Student: The target is a DUF192 domain-containing protein from Alphaproteobacteria, with this sequence: MKYILPAILLLITTPSFAEPLQFETQAGKTISFDVEVARTDEEKKKGLMGRDSLKPQTGMLFIFDPPTKPVFWMKDAKIRLDMIYIGVDGTVTGIHENAIPFDQTQIFPPDVKTKAVVEITGGDAKKLGISKGDKVIHTIFKKEVK

The starting minibinder is: MLKLKAKQVFVGPGIQVFLVEDEDGNEYYAIYMEDTKELTVYDSKGNKLDPADIPELFEEIKELVLEKLQ

Backbone model:
Amino acid sequence: MKYILPAILLLITTPSFAEPLQFETQAGKTISFDVEVARTDEEKKKGLMGRDSLKPQTGMLFIFDPPTKPVFWMKDAKIRLDMIYIGVDGTVTGIHENAIPFDQTQIFPPDVKTKAVVEITGGDAKKLGISKGDKVIHTIFKKEVK
Amino acid sequence: MLKLKAKQVFVGPGIQVFLVEDEDGNEYYAIYMEDTKELTVYDSKGNKLDPADIPELFEEIKELVLEKLQ
Repeated sequence: MKYILPAILLLITTPSFAEPLQFETQAGKTISFDVEVARTDEEKKKGLMGRDSLKPQTGMLFIFDPPTKPVFWMKDAKIRLDMIYIGVDGTVTGIHENAIPFDQTQIFPPDVKTKAVVEITGGDAKKLGISKGDKVIHTIFKKEVK
Repeated sequence: MLKLKAKQVFVGPGIQVFLVEDEDGNEYYAIYMEDTKELTVYDSKGNKLDPADIPELFEEIKELVLEKLQ
């Protein structure tokens, strides 16, 4: 009896290191999310593809290093999403609301460098009061040292 | 001949996206659809540019993108 059977299956998905992320609105409200993180090109291409829904106040954080002007589309996404663009200083630079499932048109970013994008359930940015100029609290913005 | 620089800014399934900058600092998106082999050019705000309105710019972007795809 040798072997370590569990090791084979551990690669299940966990997507699932959800990390905390908060929006601080200009009105002083704090809105908390748990986000999965997409860092590699493969993770970003997959995104939220195949998801039938998101739990309340969950989403995905796409990180661009170096910051760039990312183009998204909804080709394989089943759910309506809000895309929240975040600049290098952690400020929301724009929001594309209610991106349409399966839409193959390209979604262009604000005309500034983007450090990160948060995707959440479509309509929730408006419902929760998240808007351009809000701050994002997450470890990727905690210290901009060197 | 226009002086253009291009940087690939997305590789999704079936498309290639390039951020193109001219010598005046204007930026364009060039999107190449792998299945149809069509190139579409957009301004920095995401408005599609008609090749007939920018024939020289379009051809220079096309050459640059096709070079990068090799």

Tutor: All structures and binding effects here are computed estimates, which only experiments could confirm.

Student: What does V11D/E27D do to the binder?

Tutor: Computed binding goes down, and the candidate has no reliable placement on the target. In the starting design, our template, loop residue Val11 rests against the target's Lys45, and Glu27 in strand 3 forms a salt bridge with its Lys69. Aspartate could complement either lysine, but may offer too little nonpolar surface at 11 or too little reach at 27.

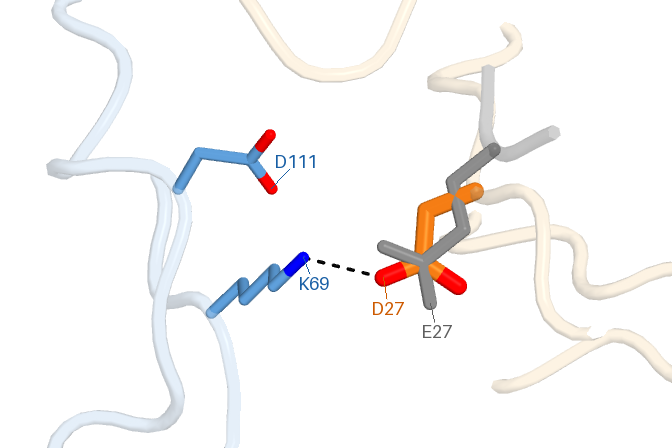
E27D near the target's Lys69 and Asp111, with the old side chain gray, the new one orange and target residues blue. Here and below, any dashes link polar atoms that lie close in one sampled model; the text counts only contacts that most of the models share.

Student: How about L19R/G46D?

Tutor: That is a large predicted loss, with no trustworthy binding position. Leu19 in strand 2 only grazes the target's Lys69, and loop residue Gly46 its Phe108. Arginine may repel the lysine, and aspartate may sit poorly beside the ring.

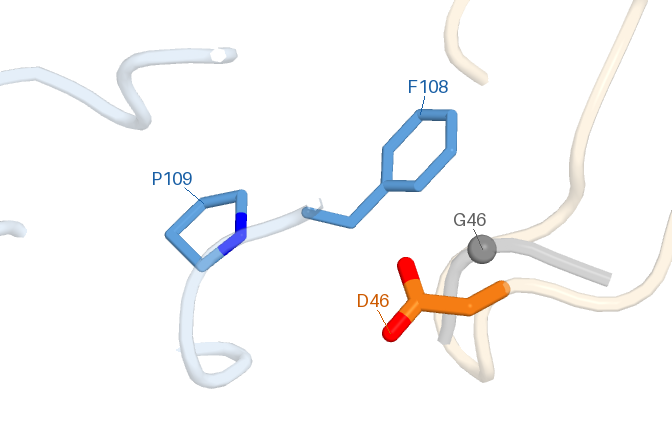
G46D laid onto the earlier design's pose, with the target's Phe108 and Pro109.

Student: And V11G/Y29S?

Tutor: The modelled interface deteriorates sharply, leaving the docking uncertain. Tyr29 in strand 3 lies against the target's Lys69, Val71, Phe108 and Pro109, a patch serine is probably too small to cover. Glycine also removes the binder side chain that meets Lys45, so both swaps may contribute.

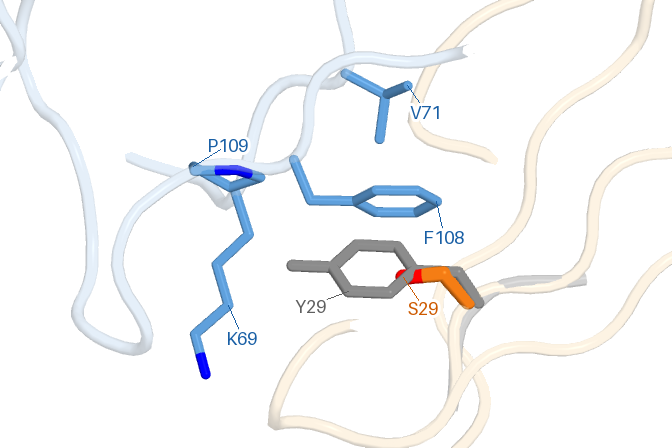
Y29S laid onto the earlier design's pose, with the target's Lys69, Val71, Phe108 and Pro109.

Student: What happens with I15M/M33F?

Tutor: Computed binding goes up, and this becomes the template. Ile15 in strand 2 and Met33 in strand 3 both touch the target's Trp73. Their replacements keep that contact, while flexible Met15 also reaches the target's Val71 and Phe72, and the Phe33 ring its Gln106. The wider coverage seems to outweigh a lost hydrogen bond from binder Ser44 to target Asp111.

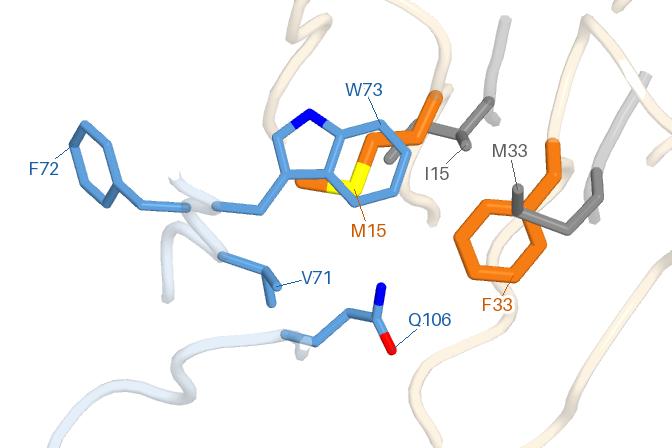
I15M and M33F with the target's Val71, Phe72, Trp73 and Gln106.

Student: What about V17Y/Y29M?

Tutor: A large predicted loss follows, without a dependable pose. Val17 in strand 2 sits against the target's Val71, where tyrosine may be too bulky. Methionine at 29 is nonpolar but lacks the flat ring that covers the target's Lys69, Val71 and Phe108. Either could be responsible.

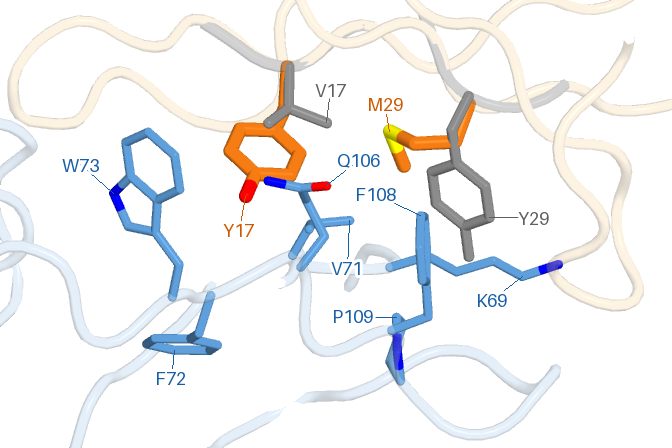
Y29M and V17Y laid onto the earlier design's pose, with target residues including Lys69, Val71 and Phe108.

Student: How does V9I/S44D fare?

Tutor: The modelled interface deteriorates. At loop position 9, valine touches the target's Thr68, whereas isoleucine meets Lys69 instead. Ser44, in another loop, brushes the target's Asp111, but Asp44 makes no lasting contact. Repulsion between the aspartates is plausible, although binder Glu27 also loses its unfavorable closeness to Asp111.

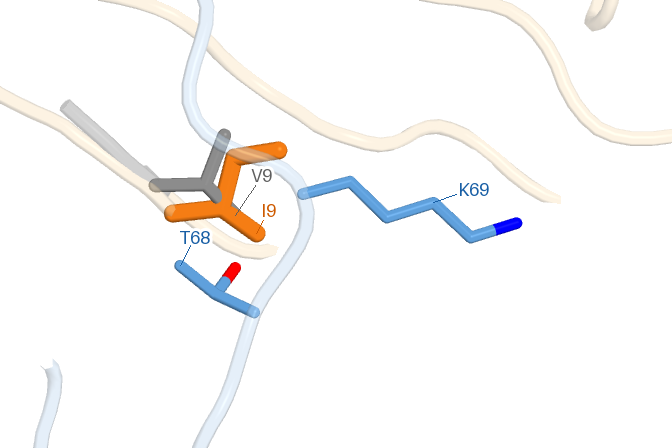
V9I with the target's Thr68 and Lys69.

Student: And M15S/I31E?

Tutor: Computed binding falls steeply, and no convincing arrangement emerges. Serine gives up Met15's reach across the target's Val71, Phe72 and Trp73. Ile31 in strand 3 nestles against the target's Gln106 and Phe108, where burying a glutamate is probably costly.

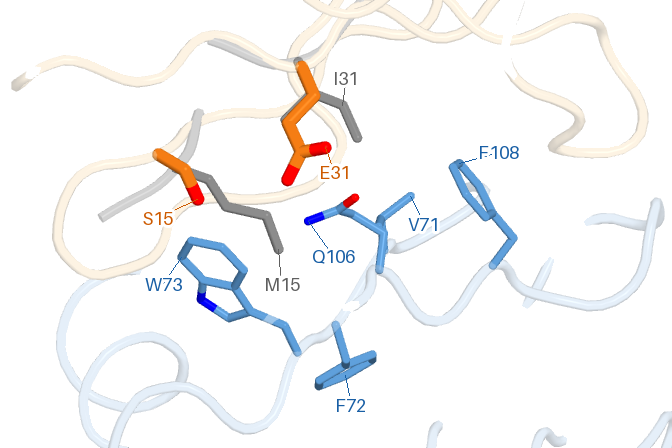
M15S and I31E laid onto the earlier design's pose, with the target's Val71, Phe72, Trp73, Gln106 and Phe108.

Student: What comes of F10D/G14W?

Tutor: It is a predicted loss. In the loop, Phe10 contacts the target's Lys44, Phe64, Val71 and Phe72, whereas Asp10 forms a salt bridge with Lys45. Gly14 hardly meets the target's Trp73, but Trp14 lies against Trp73 and Lys75 and hydrogen-bonds to Asp76.

Binder Val9 and Val11 gain contacts too. However, Met15 leaves the target's Val71 and Phe72, and binder Tyr42 loses its hydrogen bond to target Gln106. The additions apparently fail to repay these losses.

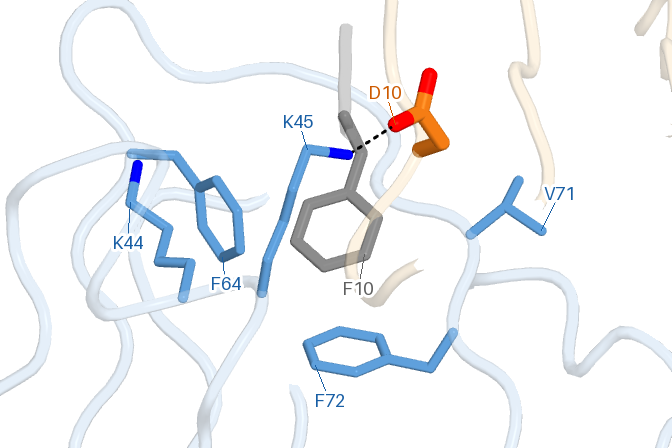
F10D with the target's Lys44, Lys45, Phe64, Val71 and Phe72.

Student: What does F10Y/P13E give?

Tutor: A large predicted loss, with the binder's position unresolved. Tyrosine adds a hydroxyl in Phe10's largely nonpolar surroundings. Loop residue Pro13 leans on the target's Trp73 and hydrogen-bonds to it through the binder backbone, so glutamate may loosen a useful turn.

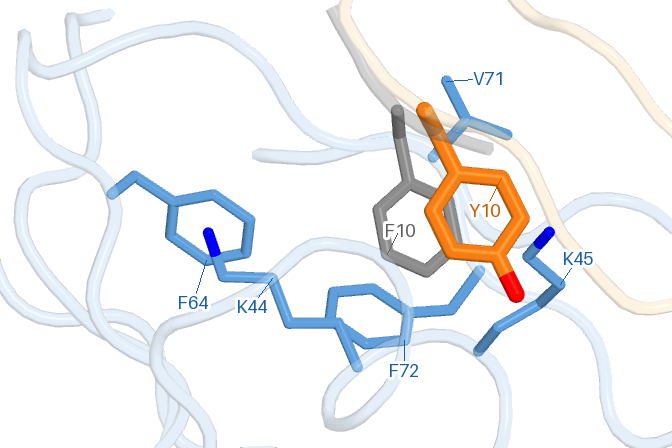
F10Y laid onto the earlier design's pose, with the target's Lys44, Lys45, Phe64, Val71 and Phe72.

Student: How about F10P/V11S?

Tutor: The modelled interface improves, and we carry both swaps forward. Pro10 keeps the target's Phe64, gives up Lys44 and Phe72, adds Thr68, and forms a backbone-to-backbone hydrogen bond with Val71. Val11 only skims the target's Asp41 and Lys45, while the Ser11 backbone hydrogen-bonds to Lys45.

Binder Gly12 now also pairs with the target's Val71 backbone, Met15 reaches its Gln106, and Ser44 regains the bond to its Asp111. The pair may shape the loop to fit along the target's backbone.

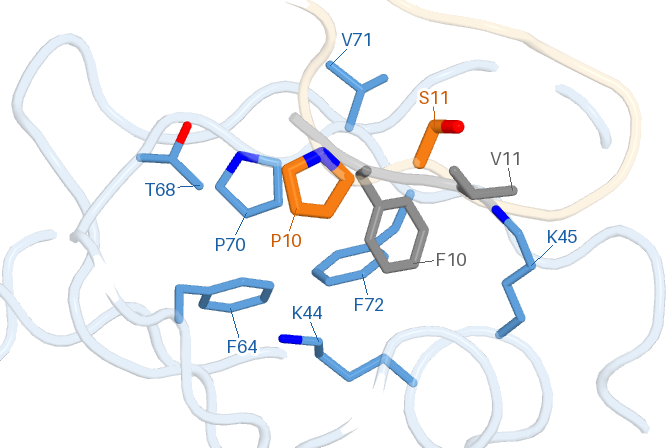
F10P and V11S with target residues including Lys45, Phe64, Thr68 and Val71.

Student: And G12L/V17S?

Tutor: Computed binding drops sharply, and the placement is unreliable. Leucine may crowd the loop where Gly12 bonds to the target's Val71 backbone, while serine removes Val17's nonpolar contact with that same residue.

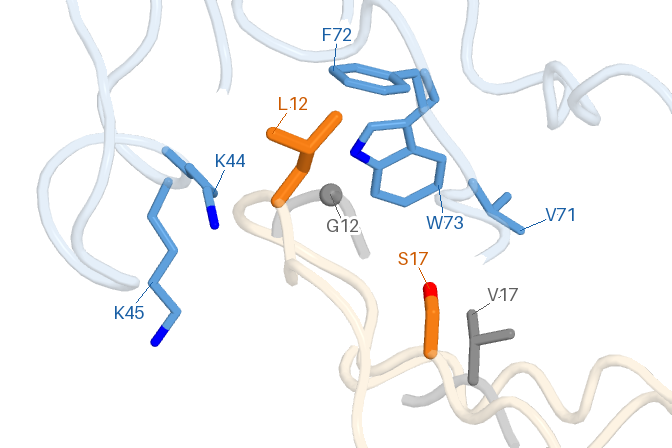
G12L and V17S with the target's Lys44, Lys45, Val71, Phe72 and Trp73.

Student: What is the result of L19F/E27D?

Tutor: The modelled interface deteriorates. Phe19 rests on the target's Lys69, as Leu19 does in this template. Asp27, however, scarcely reaches that lysine, and Glu27's salt bridge is gone. This suggests that length matters alongside charge, though the swap is never tried alone.

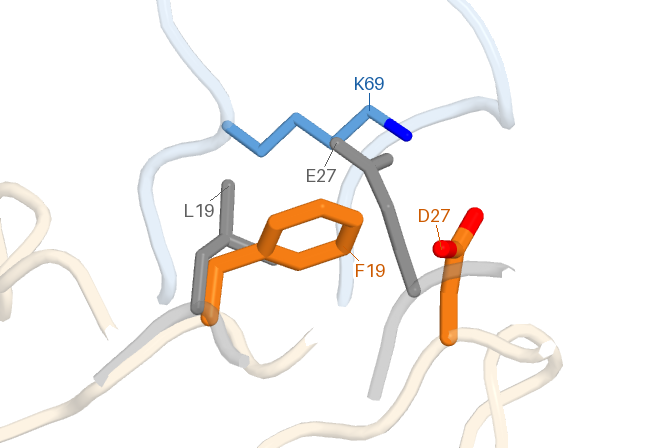
E27D and L19F with the target's Lys69.

Student: What about G12S/T40S?

Tutor: That brings a large predicted gain and a new template. Ser12 keeps glycine's backbone bond to the target's Val71, settles against Phe72 and Trp73, and hydrogen-bonds to the Trp73 backbone. Binder Val9 also gains contact with target Lys69, and Pro13 with Lys45.

Neither threonine nor serine at 40, in strand 4, steadily touches the target. The contacts point to a small hydroxyl side chain suiting position 12, but a contribution from T40S remains possible.

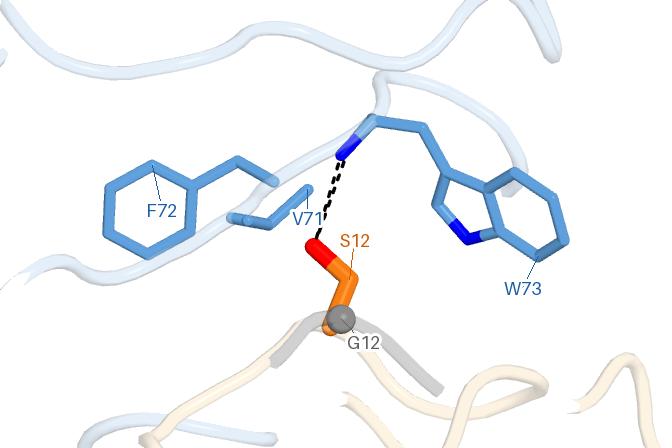
G12S with the target's Val71, Phe72 and Trp73.

Student: How does V9A/E27Y do?

Tutor: Computed binding goes down. Ala9 only grazes the target's Thr68 and Lys69, losing valine's snug contact with the lysine. Tyr27 touches and hydrogen-bonds to the target's Lys69 and Asp111, but the salt bridge disappears, as does binder Ser44's bond to Asp111. Relieving the like-charge pairing with Asp111 seems insufficient to compensate.

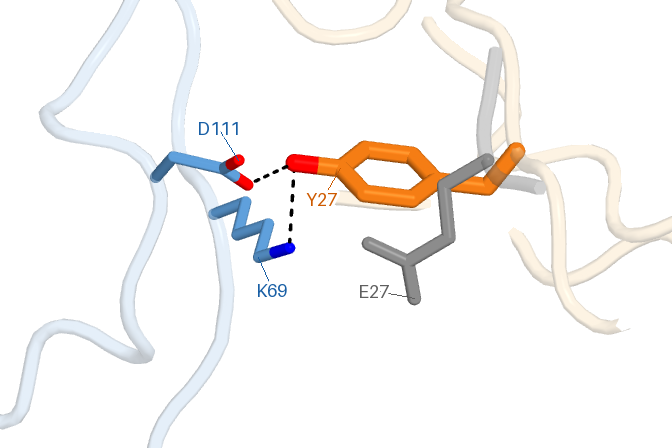
E27Y with the target's Lys69 and Asp111.

Student: And L2M/K7E?

Tutor: Computed binding is essentially unchanged, so the template stays. Loop position 2 makes no lasting target contact with either residue. Lys7 in strand 1 sits near the target's like-charged Lys113, while Glu7 just brushes its Thr68. That repulsion may matter little.

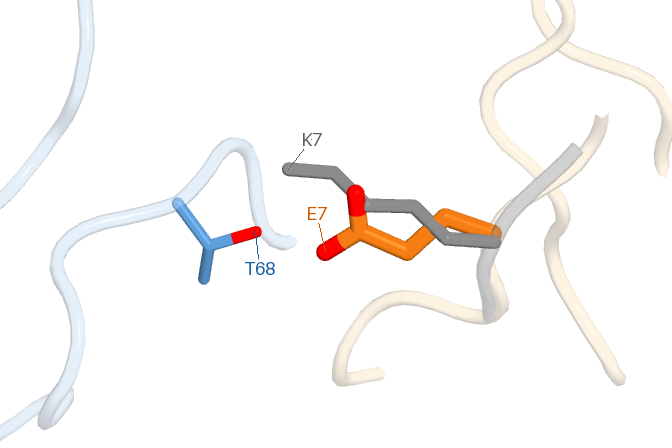
K7E with the target's Thr68.

Student: What happens with S11F/G14Y?

Tutor: The modelled interface deteriorates greatly, and the binder shifts. Ser11 lightly touches the target's Lys45 and Val71, whereas Phe11 presses against Lys44, Phe64, Val71 and Phe72. Tyr14 trades glycine's faint contact with target Trp73 for one with Lys75.

Binder Gln8 gains contacts with the target's Pro70 and Val71, but Pro10 leaves its Phe64 and Thr68, and Val9 its Lys69. The added bulk seems to displace a loop that already fits.

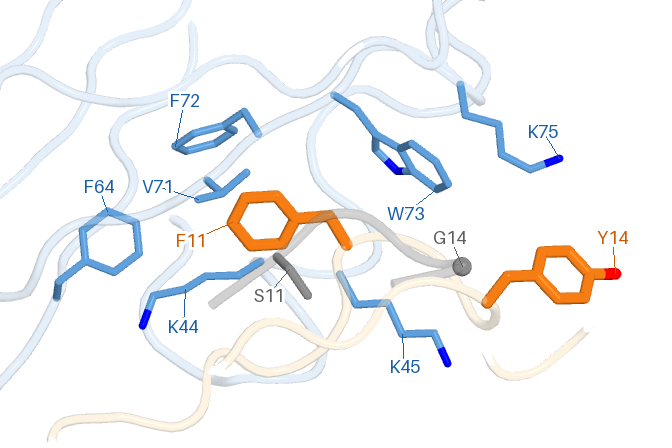
S11F and G14Y with the old binder laid onto the new pose, beside target residues including Phe64, Val71, Phe72 and Lys75.

Student: Which design is best overall?

Tutor: The one carrying F10P/V11S/G12S/I15M/M33F/T40S, a large predicted gain over the start, with a confidently modelled interface: MLKLKAKQVPSSPGMQVFLVEDEDGNEYYAIYFEDTKELSVYDSKGNKLDPADIPELFEEIKELVLEKLQ

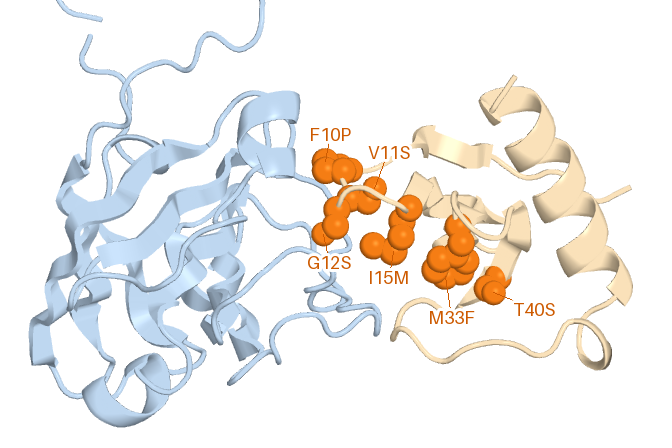
The whole final complex, with the target pale blue, the binder pale orange and side chains that differ from the start as orange spheres.

Student: So what does this target want from a binder?

Tutor: The predictions favor a compact loop that hydrogen-bonds along the target's Val71 to Trp73 stretch, with proline at binder positions 10 and 13 and serine at 11 and 12. Beside it, they favor nonpolar cover: flexible Met15 and aromatic Phe33 on the target's Trp73, small Val17 on its Val71, and Tyr29, Ile31 and Tyr42 around its Phe108.

The target's Lys69 is best served by the binder's Val9 and Leu19 plus a long acidic side chain, Glu27. At the edges, binder Tyr42 and Ser44 hydrogen-bond to target Gln106 and Asp111, and binder Asp35 pairs with target Lys75.

Since the swaps come in pairs, individual preferences are inferences. Still, the predictions argue against bulk at binder positions 11, 12 and 14, small polar or charged residues in the nonpolar patch, and shortening Glu27.